Student: The target is an arsenate reductase of the glutaredoxin family, and the binder is an antibody Fv. Where do they meet?

Target: MKVFSLKSCDTCKKAIKALRDAGHDPQIIDVRADGLTDADRAAIIGQFGDAAINKSSTTWRNLEEGEKAQPVASLLTLYPTLMKRPVIQNGDVWTIGWKADAQAAHL

Starting antibody: VH: QVQLVESGGGVVQPGRSLRLSCAASGFTFSYFEMHWVRQAPGKGLEWVAVINADGSKTYSVDSVKGRFTISRDNSKNTLFLQMNSLRAEDTAVYYCAKGLDEDSNPGSMGVWGQGTTVTVSS VL: QSVLTQPPSVSAAPGQKVTISCSGSSSNSVGDSVSWYQQLPGTAPKLLIYDNDDPPSGIPDRFSGSKSGTSTTLGITGLQTGDEADYYCGTVDFSRNIGVFGGGTKLTVL

A model of the two together, with the target as the first chain:
């Protein structure tokens, strides 16, 4: 099980605690400190497409309009912290966020 | 044990300048947007300004544009508000606030300082 | 000019439930993500809810948030006398990249 996160992300902390309490041992990937591999970025885009971009983020707010128009792959390559968090992979099961659907999938 | 401590408030005459400082500790300061929010006596909260993590982008409310400048020194974990051409309407408690998460929910302020008081009077 | 509208005051007895509304002005593009802050008398504001319905770690379960259309609501159950405070909603005006607060709601616990 992989969890793509940031250390300061409150939602990510809640998700990781809940997953561990349920008996999982997730590999935690900090998208700022560890980065996204090309394979992980491609898998996230394949699962979620444009929905992987957090348009409520500070990075998104600070982009110029021309920068915002880039493909999702380019945006996540240049600005990994634009990725919505957490992204959770358990085998072939992928979820984004920590709402009821993600909780039902992994808990 | 995230801490934000404001300083630099005082009593000044209209037209004068003040520089507020906010000393940050207990977190990686350079990862977070930082805010100034003010509260006039007996009034509600008014958002003043924000600066992004590396200091390259700033935004402020129209009533302070051209007079107030938000800045940061990430090597000293310090946020600043330079306030020029002060008016009576700028009289308030000024709060320093930390963004909640790295790069999410830009209007969410997770930790606040205790504030520093600015009084602009003749 | 972005405007968030809150009732100026609400009251309820200890142990009861209260709700505080926050509605956007139709003349601005207020964001979909609303935060709620508590300000106890003589203190700095404290974040209670972010992203409409998410409490930060350490906030009691009796504080909740919800959103329906352009209106967002803070709910407080099991009222305690220590909940007597001013409550503010806040968001971002994406057209100007500025923060916006509601006018505040004074909660009295009778």
């Amino acid at each position: 099980m992989k969890v793509f996160s940031l250390k300061s992300c409150d939602t990510c902390k809640k998700a990781i605690k809940a997953l561990r309490d349920a008996g999982h041992d997730p590999q935690i990937i900090d998208v700022r400190a560890d980065g996204l591999t090309d394979a992980d970025r491609a898998a996230i885009i394949g699962q979620f497409g444009d929905a992987a971009i957090n348009k409520s983020s500070t990075t998104w707010r600070n982009l110029e309009e021309g920068e915002k128009a880039q493909p999702v792959a380019s945006l996540l390559t240049l600005y990994p912290t634009l990725m919505k968090r957490p992204v959770i992979q358990n085998g072939d099961v992928w979820t984004i966020g920590w709402k009821a659907d993600a909780q039902a999938a992994h808990l | 044990q995230v801490q934000l401590v404001e300083s630099g408030g005082g009593v000044v005459q209209p037209g004068r300048s003040l520089r507020l400082s906010c000393a940050a500790s207990g977190f990686t300061f350079s990862y977070f947007e930082m805010h100034w929010v003010r509260q006039a006596p007996g009034k509600g909260l008014e958002w003043v300004a924000v600066i992004n993590a590396d200091g390259s982008k700033t935004y402020s409310v129209d009533s302070v544009k051209g007079r107030f400048t938000i800045s940061r020194d990430n090597s000293k974990n310090t946020l600043f508000l330079q306030m020029n051409s002060l008016r009576a309407e700028d009289t308030a408690v000024y709060y320093c606030a930390k963004g909640l998460d790295e790069d999410s929910n830009p209007g969410s302020m997770g930790v606040w300082g205790q504030g520093t008081t600015v009084t602009v009077s003749s | 000019q972005s405007v968030l509208t809150q009732p100026p005051s609400v009251s309820a007895a200890p142990g009861q439930k209260v709700t505080i509304s926050c509605s956007g002005s139709s003349s601005n593009s207020v964001g979909d993500s609303v935060s709620w802050y508590q300000q106890l008398p003589g203190t700095a504001p404290k974040l209670l809810i972010y992203d409409n319905d998410d409490p930060p770690s350490g906030i009691p379960d009796r504080f909740s948030g919800s959103k329906s259309g352009t209106s967002t609501t803070l709910g407080i159950t099991g009222l305690q006398t220590g909940d007597e405070a001013d409550y503010y909603c806040g968001t971002v005006d994406f057209s100007r990249n500025i923060g916006v607060f509601g006018g505040g709601t004074k909660l009295t616990v009778l």

Tutor: The heavy-chain loops cover target Ser8, Arg32 and much of the stretch from Ser56 to Glu64, while light-chain residues meet target Asp10, Thr11, Lys14 and Lys99. Numbering is sequential along each chain. Every structure and outcome here is computed, and none is measured.

Student: What does light-chain P56L, in CDR-L2, do?

Tutor: Predicted affinity rises, and this variant becomes the working design. Proline only grazes target Asp10, whereas leucine rests against it, probably thanks to its longer reach. Light-chain Tyr50 also gains a hydrogen bond to target Lys14, though some heavy-chain contacts drop away.

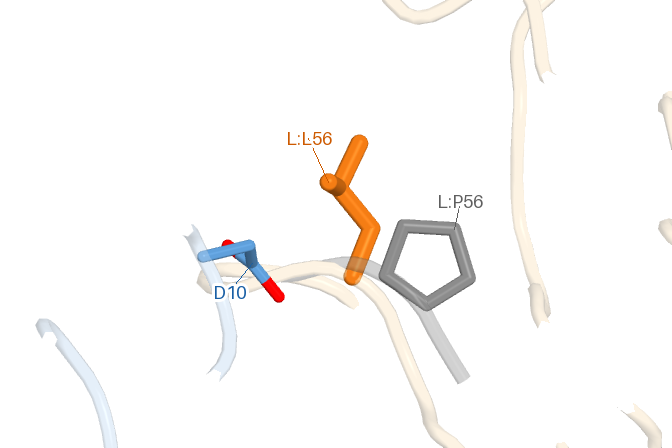
Light-chain P56L beside target Asp10, with the old side chain gray, the new one orange and the target blue. Dashes in these pictures mark polar contacts in a single prediction; only those that persist from model to model count as bonds in the text.

Student: And light-chain F94W, in CDR-L3?

Tutor: It performs about the same in silico, so phenylalanine stays. Either ring lies against target Arg61. Tryptophan also reaches target Ser56, with no evident benefit.

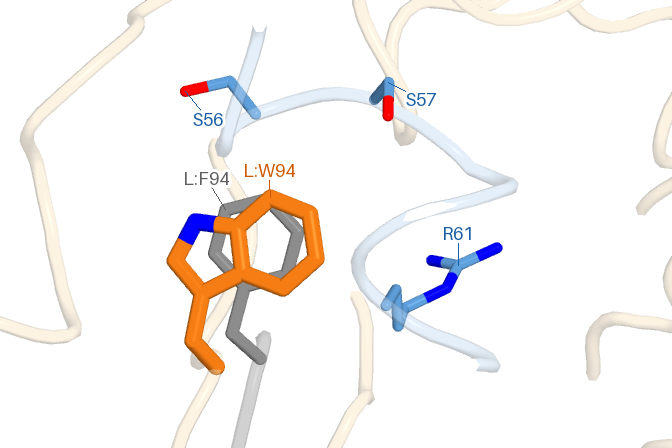
Light-chain F94W with target Ser56, Ser57 and Arg61.

Student: How does heavy-chain D103H, in CDR-H3, fare?

Tutor: It is far less likely to bind, by the model. Aspartate hydrogen-bonds to the backbone of target Thr58 and Thr59 and to the side chains of Thr59 and Thr81. The histidine variant has no reliable predicted arrangement, so a poor fit for the ring is only a guess.

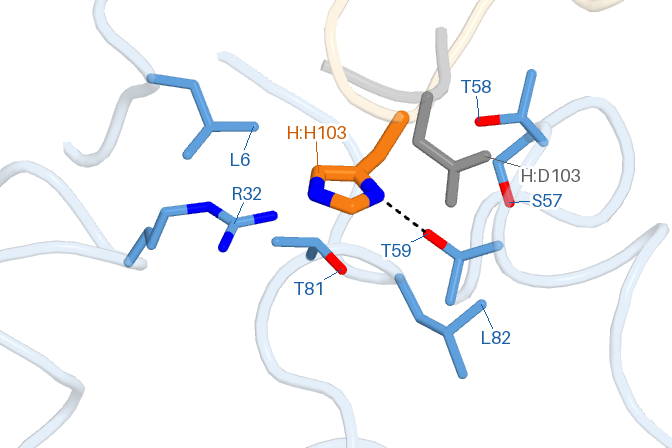
Heavy-chain D103H with target Thr58, Thr59 and Thr81.

Student: What about light-chain D54Y, in CDR-L2?

Tutor: Predicted affinity holds level, and aspartate is kept. Tyrosine exchanges a salt bridge with target Lys99 for packing against Thr11 and Lys99, apparently an even trade.

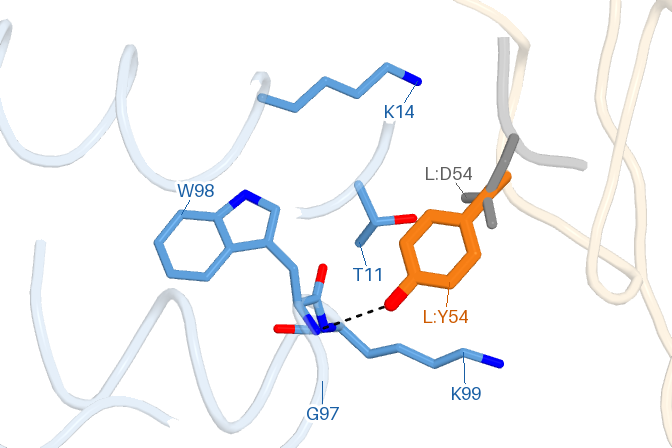
Light-chain D54Y with target Thr11, Lys14 and Lys99.

Student: What happens with light-chain V92W, in CDR-L3?

Tutor: The modelled interface improves greatly, and the replacement joins the working design. Valine makes no lasting contact, but tryptophan lies against target Arg61, as heavy-chain Tyr59 now does too. A broad aromatic ring suits arginine's flat, charged end, which may explain the gain despite some hydrogen bonds lost from CDR-H3.

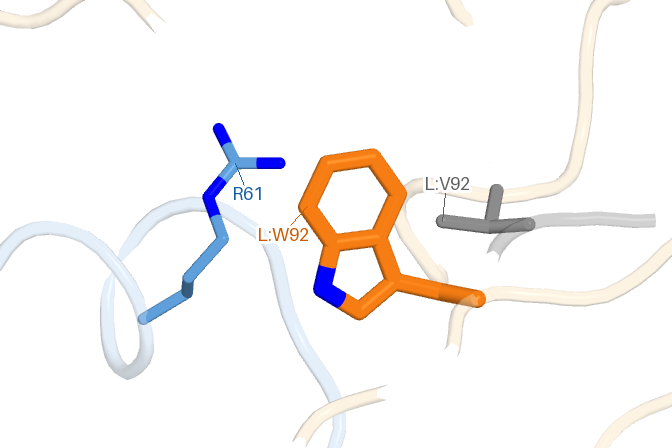
Light-chain V92W with target Arg61.

Student: And light-chain L56I?

Tutor: It underperforms badly in silico, so leucine remains. Both isomers touch target Asp10, and the local contacts don't explain the gap. Isoleucine's branching near the backbone might shift the fit, since heavy-chain Glu102 loses its backbone hydrogen bond to target Ser8.

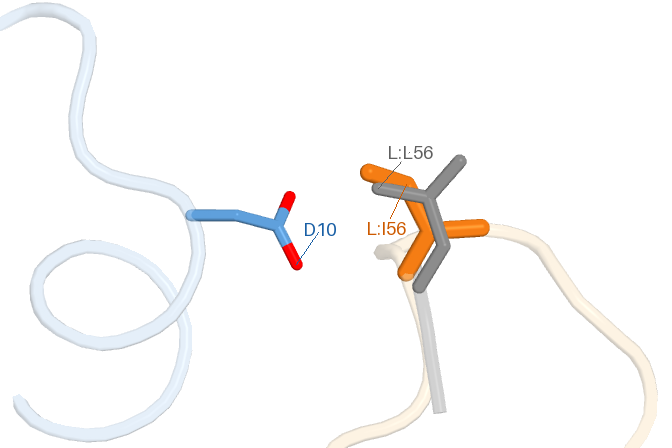
Light-chain L56I with target Asp10.

Student: What does heavy-chain D103N do?

Tutor: This variant outperforms the working design in silico and takes its place. Asparagine keeps aspartate's hydrogen bonds to target Ser57, Thr58, Thr59 and Arg85, and adds one to the backbone of Thr81. Its amide is similar in size but can donate hydrogen bonds as well as accept them, which probably suits this pocket. Heavy-chain Glu33 also gains a bond to target Asn62.

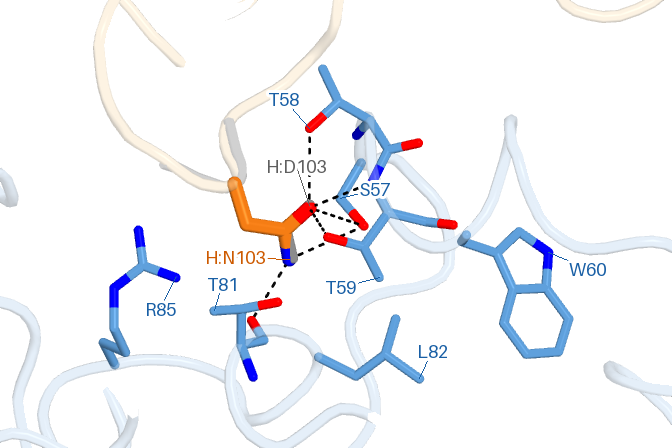
Heavy-chain D103N with target Ser57, Thr58, Thr59, Thr81 and Arg85.

Student: How about heavy-chain P106R, in CDR-H3?

Tutor: Predicted affinity falls, so proline stays. It nestles against target Ser57, Thr58 and Arg61, whereas arginine offers only a hydrogen bond between its backbone and that of Ser56. Neighbouring loop residues lose bonds too, suggesting that proline's rigid ring also holds the loop in shape.

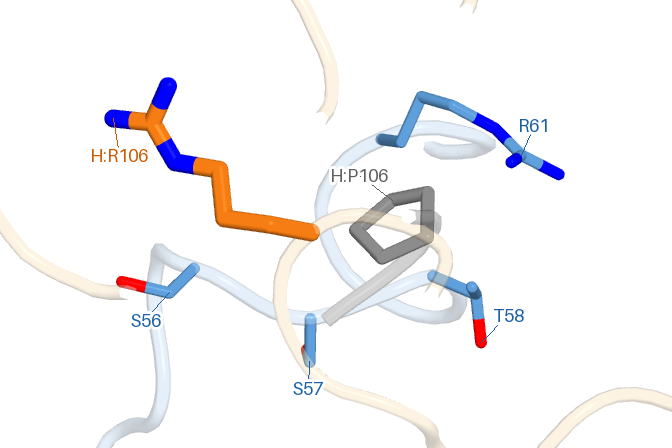
Heavy-chain P106R with target Ser56, Ser57, Thr58 and Arg61.

Student: And light-chain P55R, in CDR-L2?

Tutor: The modelled interface is essentially unchanged, and the replacement is not adopted. Both residues hydrogen-bond to target Lys14 through their backbone, which may be why the side chain matters little.

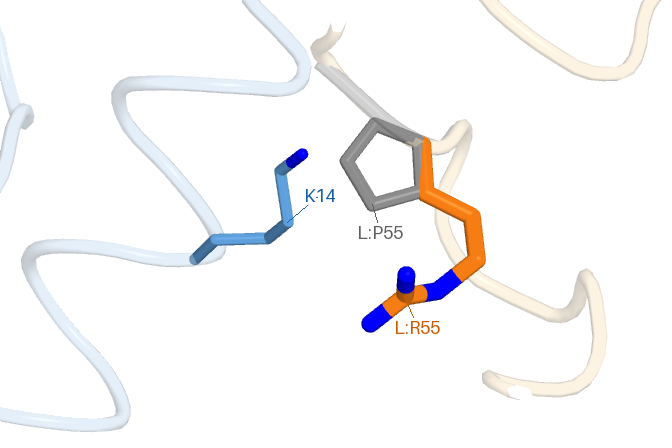
Light-chain P55R with target Lys14.

Student: What comes of heavy-chain E102D, in CDR-H3?

Tutor: The model makes it less likely to bind, so glutamate is retained. Aspartate preserves the salt bridge with target Arg32 but leaves Leu6 and Ser8, contacting Thr58, Thr59 and Thr81 instead. Glutamate's extra carbon seems to let it serve Arg32 and Ser8 at once.

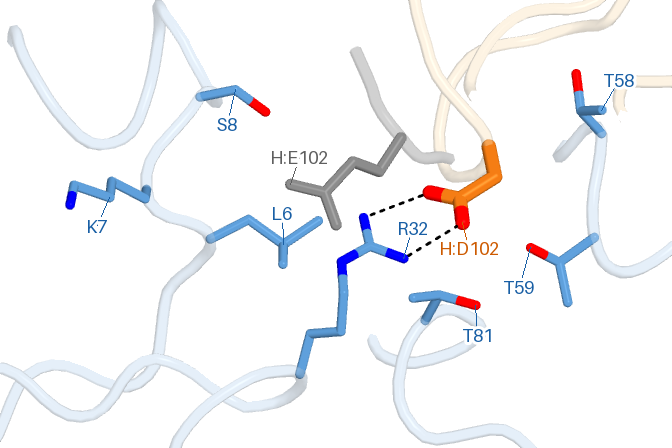
Heavy-chain E102D with target Leu6, Ser8, Arg32, Thr58, Thr59 and Thr81.

Student: What about heavy-chain Y31R, in CDR-H1?

Tutor: Predicted affinity hardly moves, and tyrosine stays. Both side chains lean on target Arg32. The replacement brings two positive charges together, but the retained packing appears to make that tolerable.

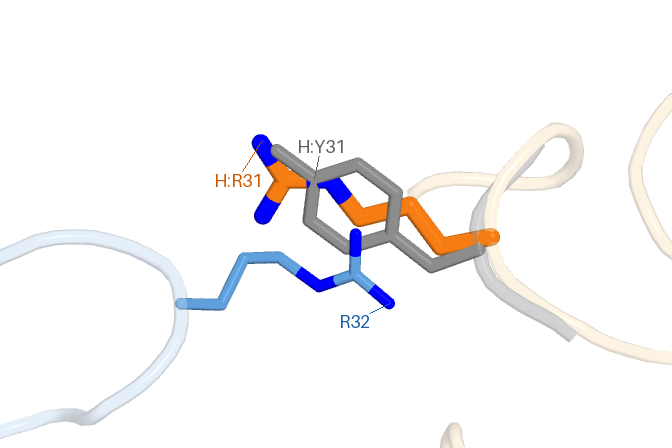
Heavy-chain Y31R with target Arg32.

Student: And heavy-chain N103R?

Tutor: The modelled interface deteriorates sharply. Asparagine's whole hydrogen-bond network disappears, leaving only contact with target Thr81, and heavy-chain Asp101 loses its salt bridge to target Arg85. Arginine, like histidine, is probably too large for a pocket that accepts aspartate and asparagine.

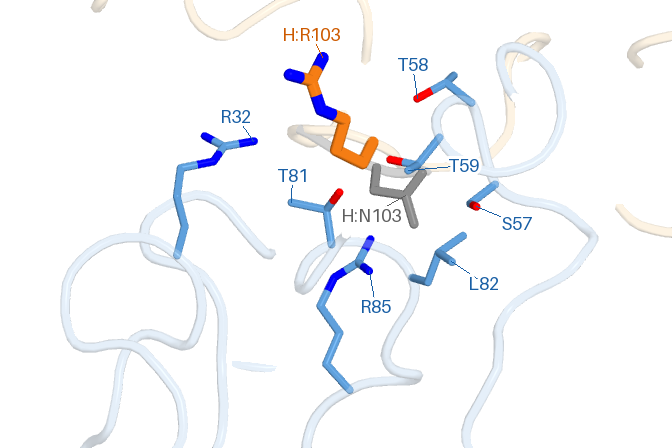
Heavy-chain N103R with target Thr58, Thr59, Thr81 and Arg85.

Student: How does heavy-chain E33Y, in CDR-H1, turn out?

Tutor: Predicted affinity falls steeply, and glutamate remains. Tyrosine still touches target Thr58 and finds a hydrogen bond to Thr59, but gives up the salt bridge with Arg61 and the bond to Asn62. The bridge from heavy-chain Lys57 to target Glu64 goes too. Target Arg61 seems to need an opposite charge as well as aromatic neighbours.

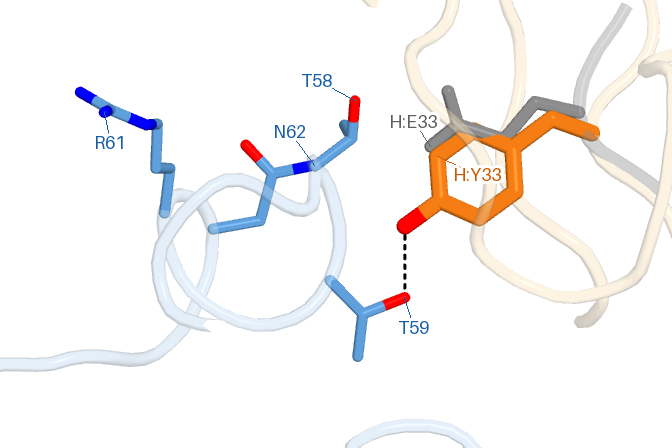
Heavy-chain E33Y with target Thr58, Thr59, Arg61 and Asn62.

Student: And next door, heavy-chain F32I?

Tutor: It is about as likely to bind, by the model, so phenylalanine is kept. Isoleucine lets go of target Ser8, while light-chain Asp32 gains a hydrogen bond to target Ser56. The ring's contact may be minor, or the new bond may offset its loss.

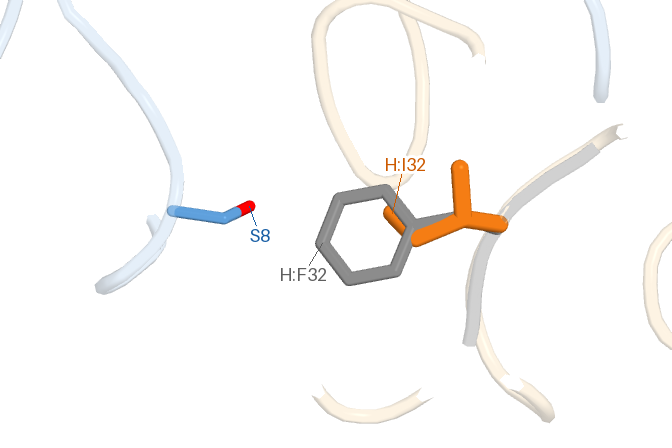
Heavy-chain F32I with target Ser8.

Student: What does light-chain D54W do?

Tutor: It roughly ties the working design in silico and is not carried forward. Tryptophan spreads across target Thr11, Lys14, Trp98 and Lys99 at the cost of the Lys99 salt bridge. As with tyrosine, the added packing seems only to make up for the lost charge pair.

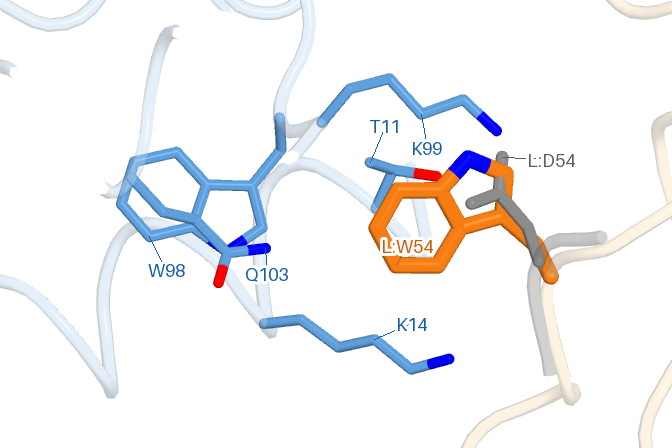
Light-chain D54W with target Thr11, Lys14, Trp98 and Lys99.

Student: And heavy-chain D101G, in CDR-H3?

Tutor: That variant underperforms by a wide margin in silico. Aspartate sits against target Ser8 and Cys9 and pairs with Arg85, while glycine merely brushes Thr58. Heavy-chain Glu102 also loses contacts with target Leu6 and Ser8 and gains others at Thr58 and Thr59. The missing charge and glycine's flexibility may both contribute.

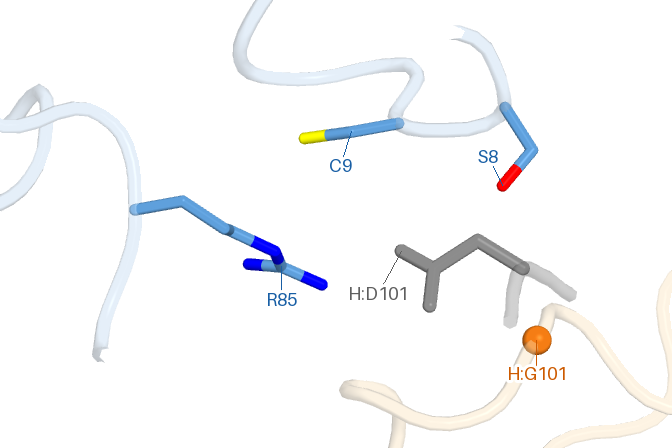
Heavy-chain D101G with target Ser8, Cys9 and Arg85.

Student: Which design ranks highest overall?

Tutor: The one combining light-chain P56L/V92W with heavy-chain D103N. Its predicted affinity is far above the starting antibody's, and its interface is modelled with confidence.

Its sequence: VH: QVQLVESGGGVVQPGRSLRLSCAASGFTFSYFEMHWVRQAPGKGLEWVAVINADGSKTYSVDSVKGRFTISRDNSKNTLFLQMNSLRAEDTAVYYCAKGLDENSNPGSMGVWGQGTTVTVSS VL: QSVLTQPPSVSAAPGQKVTISCSGSSSNSVGDSVSWYQQLPGTAPKLLIYDNDDPLSGIPDRFSGSKSGTSTTLGITGLQTGDEADYYCGTWDFSRNIGVFGGGTKLTVL

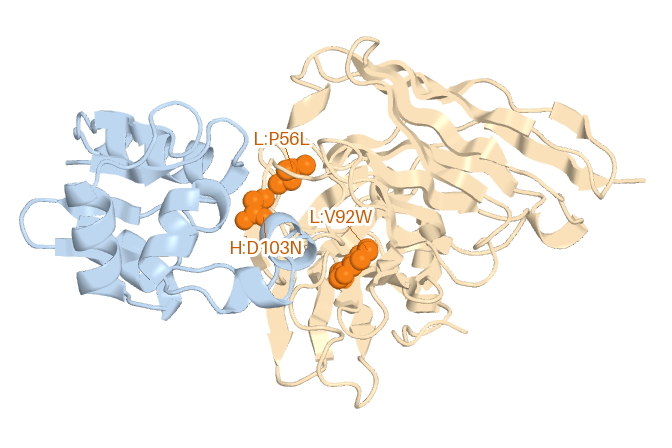
The final complex, with the target pale blue, the binder pale orange, and light-chain P56L/V92W and heavy-chain D103N as orange spheres.

Student: So what does this target want from a binder?

Tutor: The predictions favor a closely fitted, polar CDR-H3. Heavy-chain Asp101 and Glu102 pair with target Arg85 and Arg32 respectively, heavy-chain Asn103 puts a small amide among target Thr58, Thr59 and Thr81, and heavy-chain Pro106 supplies compact packing. Around target Arg61, they favor an acid at heavy-chain position 33 and a large aromatic ring at light-chain position 92. Against target Asp10, light-chain position 56 does best with leucine.

Heavy-chain positions 31 and 32 and light-chain positions 54, 55 and 94 tolerate the replacements tried, without gaining from them. The predictions argue against bulk at heavy-chain 103, shortening or removing the key heavy-chain acids, and arginine in place of heavy-chain Pro106. They also warn against assuming that a similar side chain is a safe one, as light-chain L56I and heavy-chain E102D show.